Biochemist: The target is the glucose-subfamily IIA component of the Enterococcus PTS system.

Target sequence: MFHFFKKKNIEIYSPVKGEVIELAEVNDPVFSQKMMGEGFAVIPSDSIVYSPVAGTIKSIFPTNHAISIHSSHGLDVLLHVGIDTVTLKGKGLYPKVTVGQKVAIDDELLTMDVQYLKEQEKENTIIVVFPEVKDKSYSIFTGFKEPGEKVMAIQ

Starting binder: SEEERRRRRERALEELREALEELRRLLPGEDLSEVIIRVAQIPDEPVSPENLEEAVEFLQDIIAELRQ

The two are predicted to dock like this:
Amino acid sequence: MFHFFKKKNIEIYSPVKGEVIELAEVNDPVFSQKMMGEGFAVIPSDSIVYSPVAGTIKSIFPTNHAISIHSSHGLDVLLHVGIDTVTLKGKGLYPKVTVGQKVAIDDELLTMDVQYLKEQEKENTIIVVFPEVKDKSYSIFTGFKEPGEKVMAIQ
Amino acid sequence: SEEERRRRRERALEELREALEELRRLLPGEDLSEVIIRVAQIPDEPVSPENLEEAVEFLQDIIAELRQ
Repeated sequence: MFHFFKKKNIEIYSPVKGEVIELAEVNDPVFSQKMMGEGFAVIPSDSIVYSPVAGTIKSIFPTNHAISIHSSHGLDVLLHVGIDTVTLKGKGLYPKVTVGQKVAIDDELLTMDVQYLKEQEKENTIIVVFPEVKDKSYSIFTGFKEPGEKVMAIQ
Repeated sequence: SEEERRRRRERALEELREALEELRRLLPGEDLSEVIIRVAQIPDEPVSPENLEEAVEFLQDIIAELRQ
């Protein structure tokens, strides 16, 4: 019975203070051509990254540059920190969560050493994608956002 | 040359897209999140065809195993 009413919009929130942009504007064609799924990005103006969804931490990559979350709505979410930041081998990226931890949209996932990233000439763009969201309607609300403001609605 | 690297990169991007599409064809309805997330781990310098080619090889190995 209850599953017949699964047509509510799934709301996704900005993980960081900054300028929300469409994936097409990301300086990485793997993301900008949506090969990793639909989503959005944020050009951050702060160093603290929060969860864009309520859910459970599914993985934290050994280099700390990406965290996957199994959302409470059943969608997997990949949060990718920066462009080509895997080469930093975890330096400058500091997770605040562990695999299996339940998170809410106001929970911190990681912090960035923004000065170090800048010294290493890495863009610190935060990219949020949904690998299995291909045939669903969605809206993106671009512009400057605080953490926890709605950025994306998936139908 | 720079032009050769640019064209090599463009070819690798197209091959990556095609490999992902073929994988979805071979595994219809399967949740490919973990495979896609694994591709995102490969270093992705925007101008580096070698890293894109590594991602393509990863997917092609999976595709080859599925076709056996």

Structural biologist: All structures and binding effects here are computed, not measured.

Biochemist: What does R9Y do to the binder?

Structural biologist: Predicted affinity increases, making this design the baseline. In the first helix, R9 has no stable contact, while tyrosine grazes target P29. That touch hardly explains the gain.

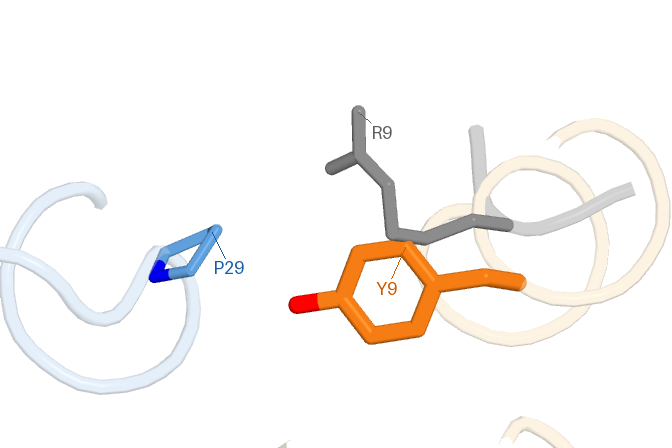
R9Y near target P29, with the old side chain gray, the new one orange and target residues blue. Dashes in these pictures mark polar contacts in a single prediction; the discussion ignores those that don't recur across predictions.

Biochemist: And A40D, in the second helix?

Structural biologist: It is computed to be strongly unfavorable, with no reliable pose, so alanine stays. A40 lightly touches target M36, L78 and H80, and burying a charge in this largely nonpolar patch is probably costly.

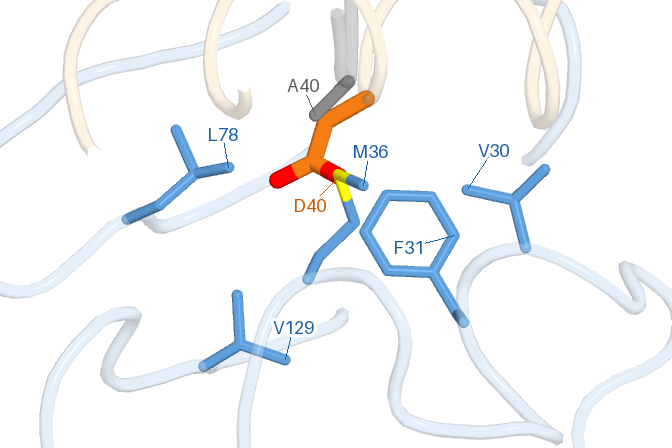
A40D laid onto the earlier pose, near target F31, M36 and L78.

Biochemist: What about P43I?

Structural biologist: Predicted affinity increases, and isoleucine is carried forward. Near the second helix's end, proline rests against target V86, whereas isoleucine meets target V30. Binder A40 also gains contact with target F61, so improved nonpolar packing may be responsible.

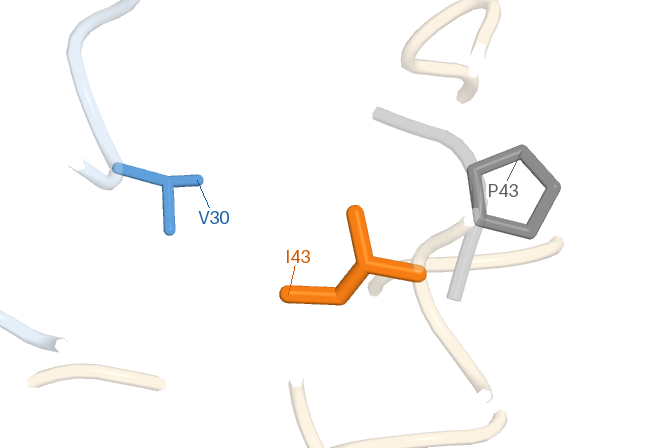
P43I beside target V30, with the old binder laid onto the new pose.

Biochemist: And D44S, in the following loop?

Structural biologist: Predicted affinity is essentially unchanged, as is the baseline. Aspartate skims target H65 and V86. Serine hydrogen-bonds to H65, without a clear net benefit.

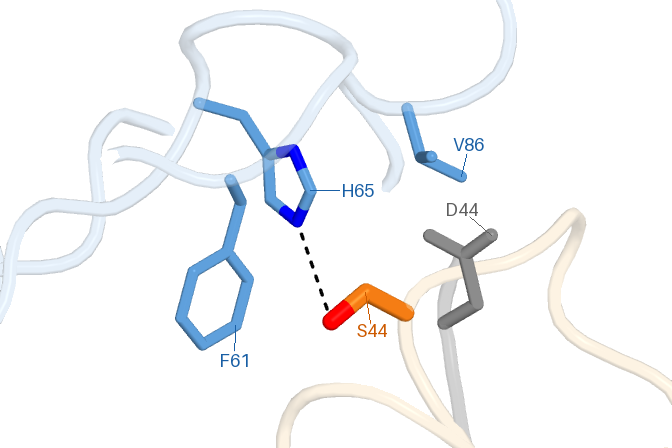
D44S with target F61, H65 and V86.

Biochemist: How does V47L fare?

Structural biologist: It is computed to be neutral and is not kept. Valine in this loop has no lasting contact, and the longer leucine only brushes target D84.

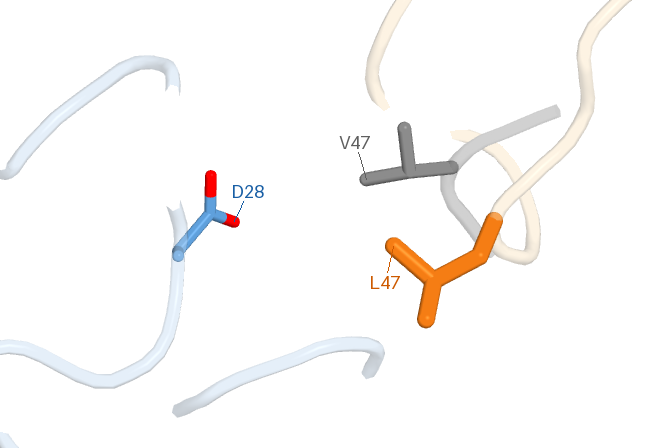
V47L near target D28.

Biochemist: What about L13K+A40L+E45K?

Structural biologist: Predicted affinity decreases sharply, so the baseline stands. Lysine at 13 keeps leucine's contact with target P29 but loses target M35, and at 45 it loosens contact with target V86. L40 reaches beyond target F61 to F31, M36 and L78. Charged lysines may suit these nonpolar partners poorly, but no substitution is isolated.

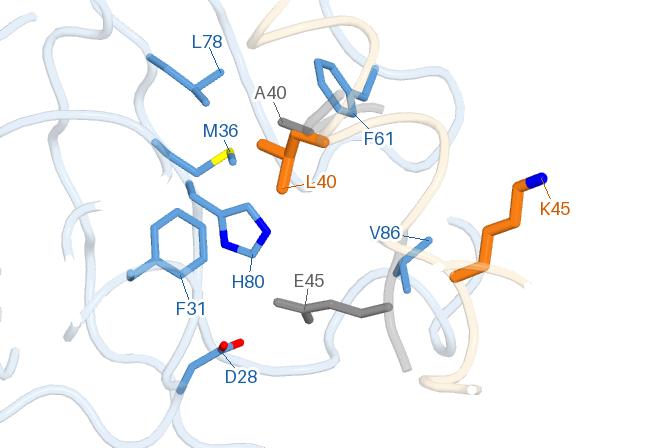
A40L+E45K with target F31, M36, F61, L78 and V86.

Biochemist: And L16I+L32Y+I37R?

Structural biologist: The combination is computed to be unfavorable and is dropped. I16 still meets target M35, and R37 still meets target F61. Y32 lies against target P131 but lacks leucine's backbone hydrogen bond to target E132. Binder L20 and R24 also lose contacts, suggesting that the first helix sits less well.

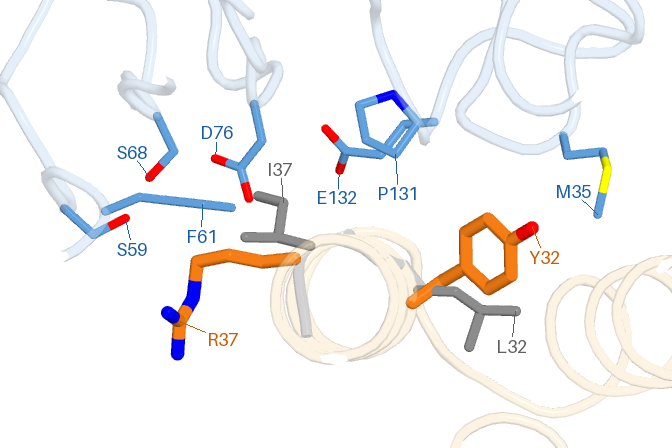
L32Y+I37R with target F61, S68, P131 and E132.

Biochemist: What happens with I43T+D44S+V47L?

Structural biologist: Predicted affinity increases, and all three enter the baseline. T43 touches target V30 more lightly than isoleucine, S44 hydrogen-bonds to target H65, and L47 now reaches target P29. Since D44S and V47L are each neutral alone, threonine may help the loop settle, though it is never tested separately.

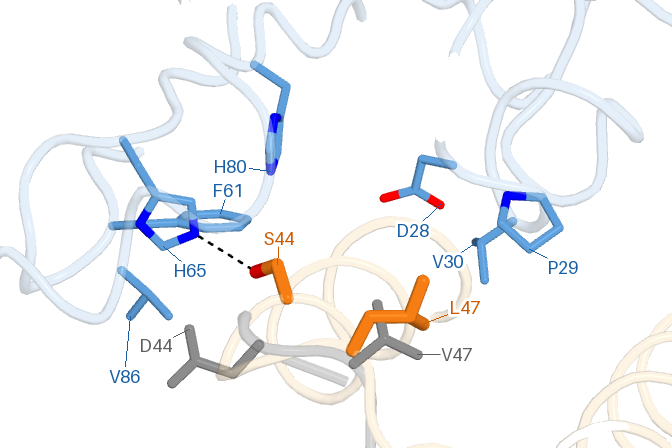
D44S+V47L with target P29, V30 and H65.

Biochemist: Back in the first helix, what about L20S?

Structural biologist: Predicted affinity decreases steeply, so leucine remains. It packs against target M35, which the small, polar serine scarcely reaches. Binder R24, L32 and S33 also lose polar links to target E132, so leucine may position this whole region.

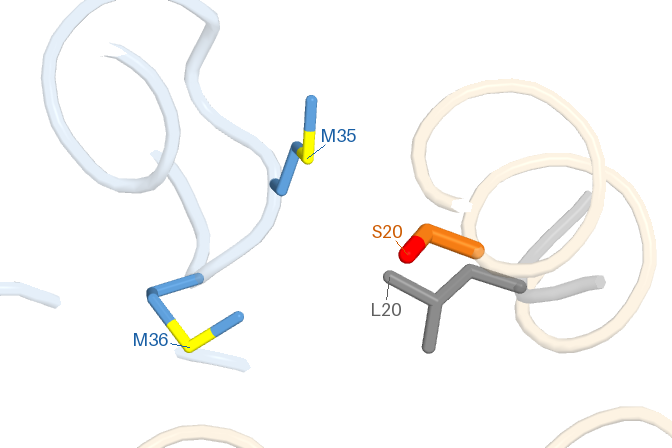
L20S beside target M35 and M36.

Biochemist: And R17G+A40L+E45Q?

Structural biologist: This design is computed to be highly unfavorable and is set aside. Glycine gives up most of arginine's contact with target M35, and glutamine most of glutamate's with target V86. L40 fills the patch around target M36, yet the same links to target E132 disappear. The responsible substitution is unclear.

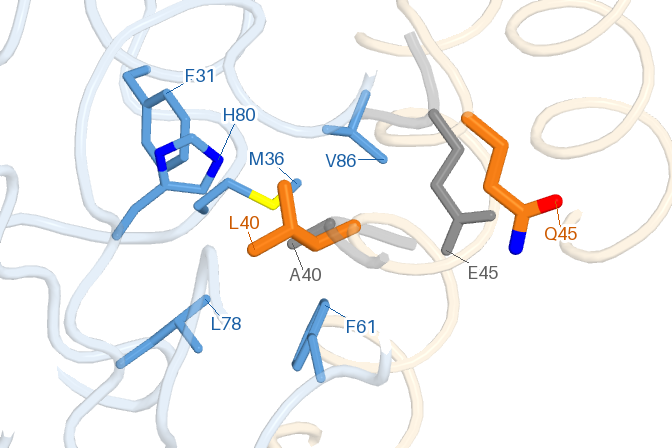
A40L+E45Q with target F31, M36, F61, L78 and V86.

Biochemist: What does R17F do alone?

Structural biologist: Predicted affinity decreases, and the baseline keeps arginine. Both side chains lie against target M35, so the contacts do not explain the loss.

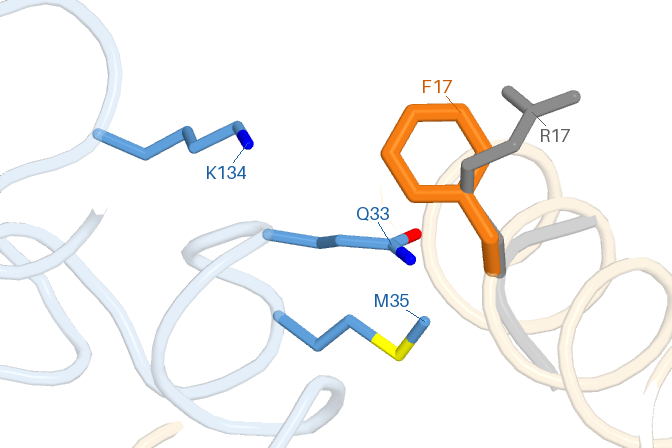
R17F with target Q33, M35 and K134.

Biochemist: And L20F?

Structural biologist: It is computed to be strongly unfavorable, so L20 stays. Phenylalanine retains target M35 and adds M36, but binder A40 loses M36 and L47 loses target P29. The ring may displace the binder. Taken with L20S, this suggests a site sized for leucine.

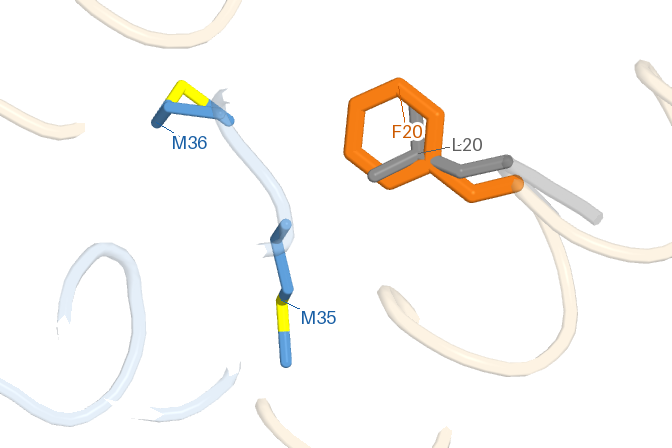
L20F beside target M35 and M36.

Biochemist: How about D31M+S44L+E45M?

Structural biologist: Predicted affinity decreases, and none is kept. M31 removes a negative charge near target D76 and E132, but also loses contact with E132. L44 trades the hydrogen bond to target H65 for packing against target F31, while M45 stays on target V86. Lost polar contacts may outweigh the added nonpolar surface.

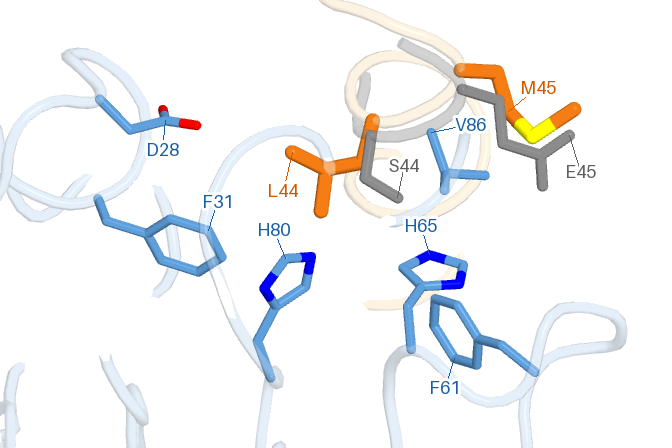
S44L+E45M with target F31, H65 and V86.

Biochemist: And D31Y+S33Y+Q41L?

Structural biologist: These are computed to be unfavorable together, leaving the baseline intact. Y31 loses aspartate's contact with target E132, and L41 meets target F61 as glutamine does. Y33 extends beyond serine to target K58 and S68, but the backbone hydrogen bonds from positions 32 and 33 to E132 vanish. Broader contact evidently need not mean a better fit.

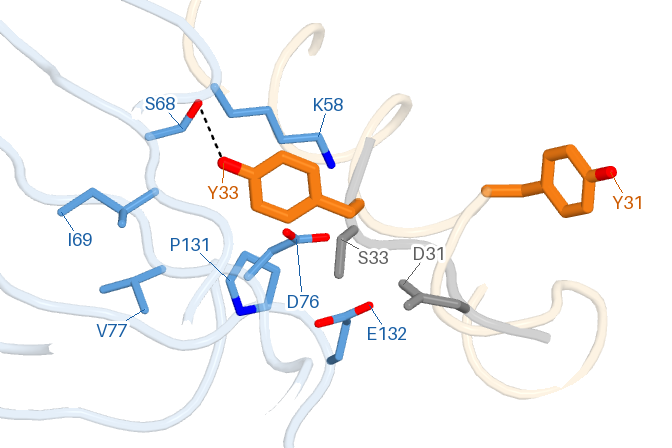
D31Y+S33Y with target K58, S68, D76, P131 and E132.

Biochemist: What about R17G+P28S+I37V?

Structural biologist: Predicted affinity increases, giving a new baseline. G17 hardly touches target M35, loop position 28 makes no stable contact either way, and V37 keeps target F61 while releasing P131. Binder E30 gains a salt bridge to target K58, and D31 moves away from the like-charged target E132. This rearrangement may help, but no single substitution can be credited. R24 loses its salt bridge to E132 here too, so that bridge appears dispensable.

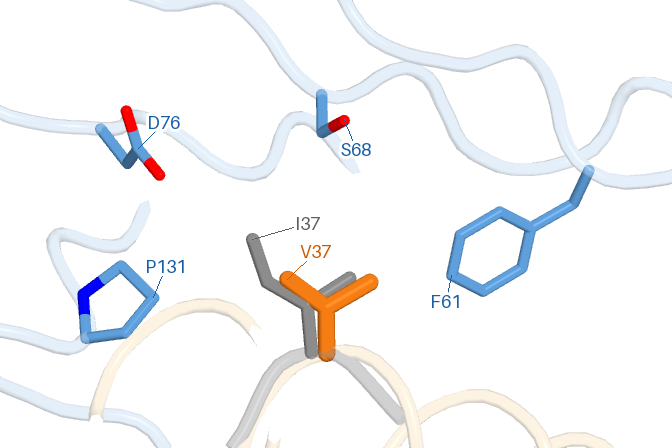
I37V with target F61, S68, D76 and P131.

Biochemist: And A40L by itself?

Structural biologist: Predicted affinity barely moves, so alanine stays. Leucine adds target F31, M36, L78 and H80 to alanine's F61 contact, but binder S44 loses target H65, perhaps offsetting the gain. Leucine is thus tolerated here and may not be what harms the earlier combinations.

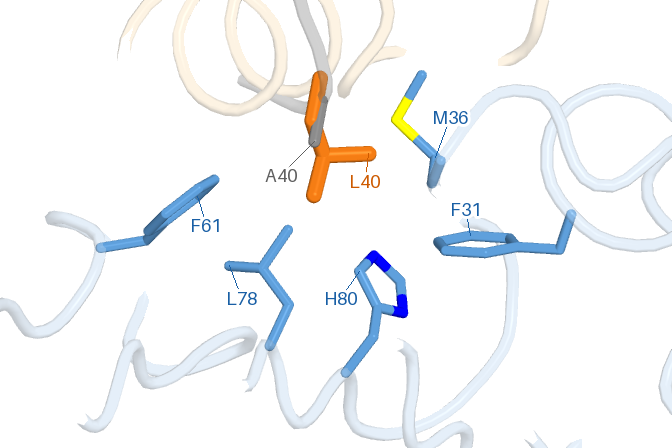
A40L with target F31, M36, F61, L78 and H80.

Biochemist: Which design is best overall?

Structural biologist: The one carrying R9Y+R17G+P28S+I37V+P43T+D44S+V47L. Its modelled interface is confident, and its predicted affinity is far above the starting binder's.

Final binder: SEEERRRRYERALEELGEALEELRRLLSGEDLSEVIVRVAQITSEPLSPENLEEAVEFLQDIIAELRQ

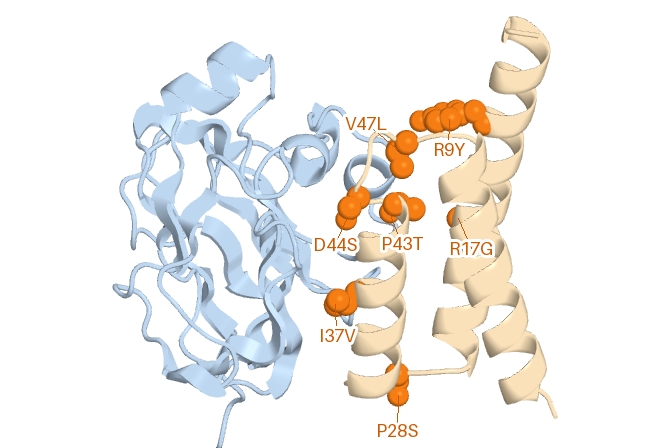
The final complex, with the target pale blue, the binder pale orange and side chains differing from the start as orange spheres.

Biochemist: What does this target want from a binder?

Structural biologist: The predictions favor closely fitted nonpolar contacts. Binder L13, L16 and especially L20 cover target M35, while I36 and V39 meet target M36. V37, A40 and Q41 lie against target F61, with position 40 accepting alanine or leucine. Y9 is favored near target P29, and L47 covers target P29 and V30.

Polar groups complete the modelled interface: binder R24 bonds to the backbone of target M35 and P131, E30 pairs with target K58, and small serines at 33 and 44 bond to target D76 and H65.

The predictions argue against aspartate at 40, serine or phenylalanine at 20, and phenylalanine at 17. Less certainly, since these occur only in combinations, they disfavor lysines at 13 and 45 and bulky replacements at 31 to 33.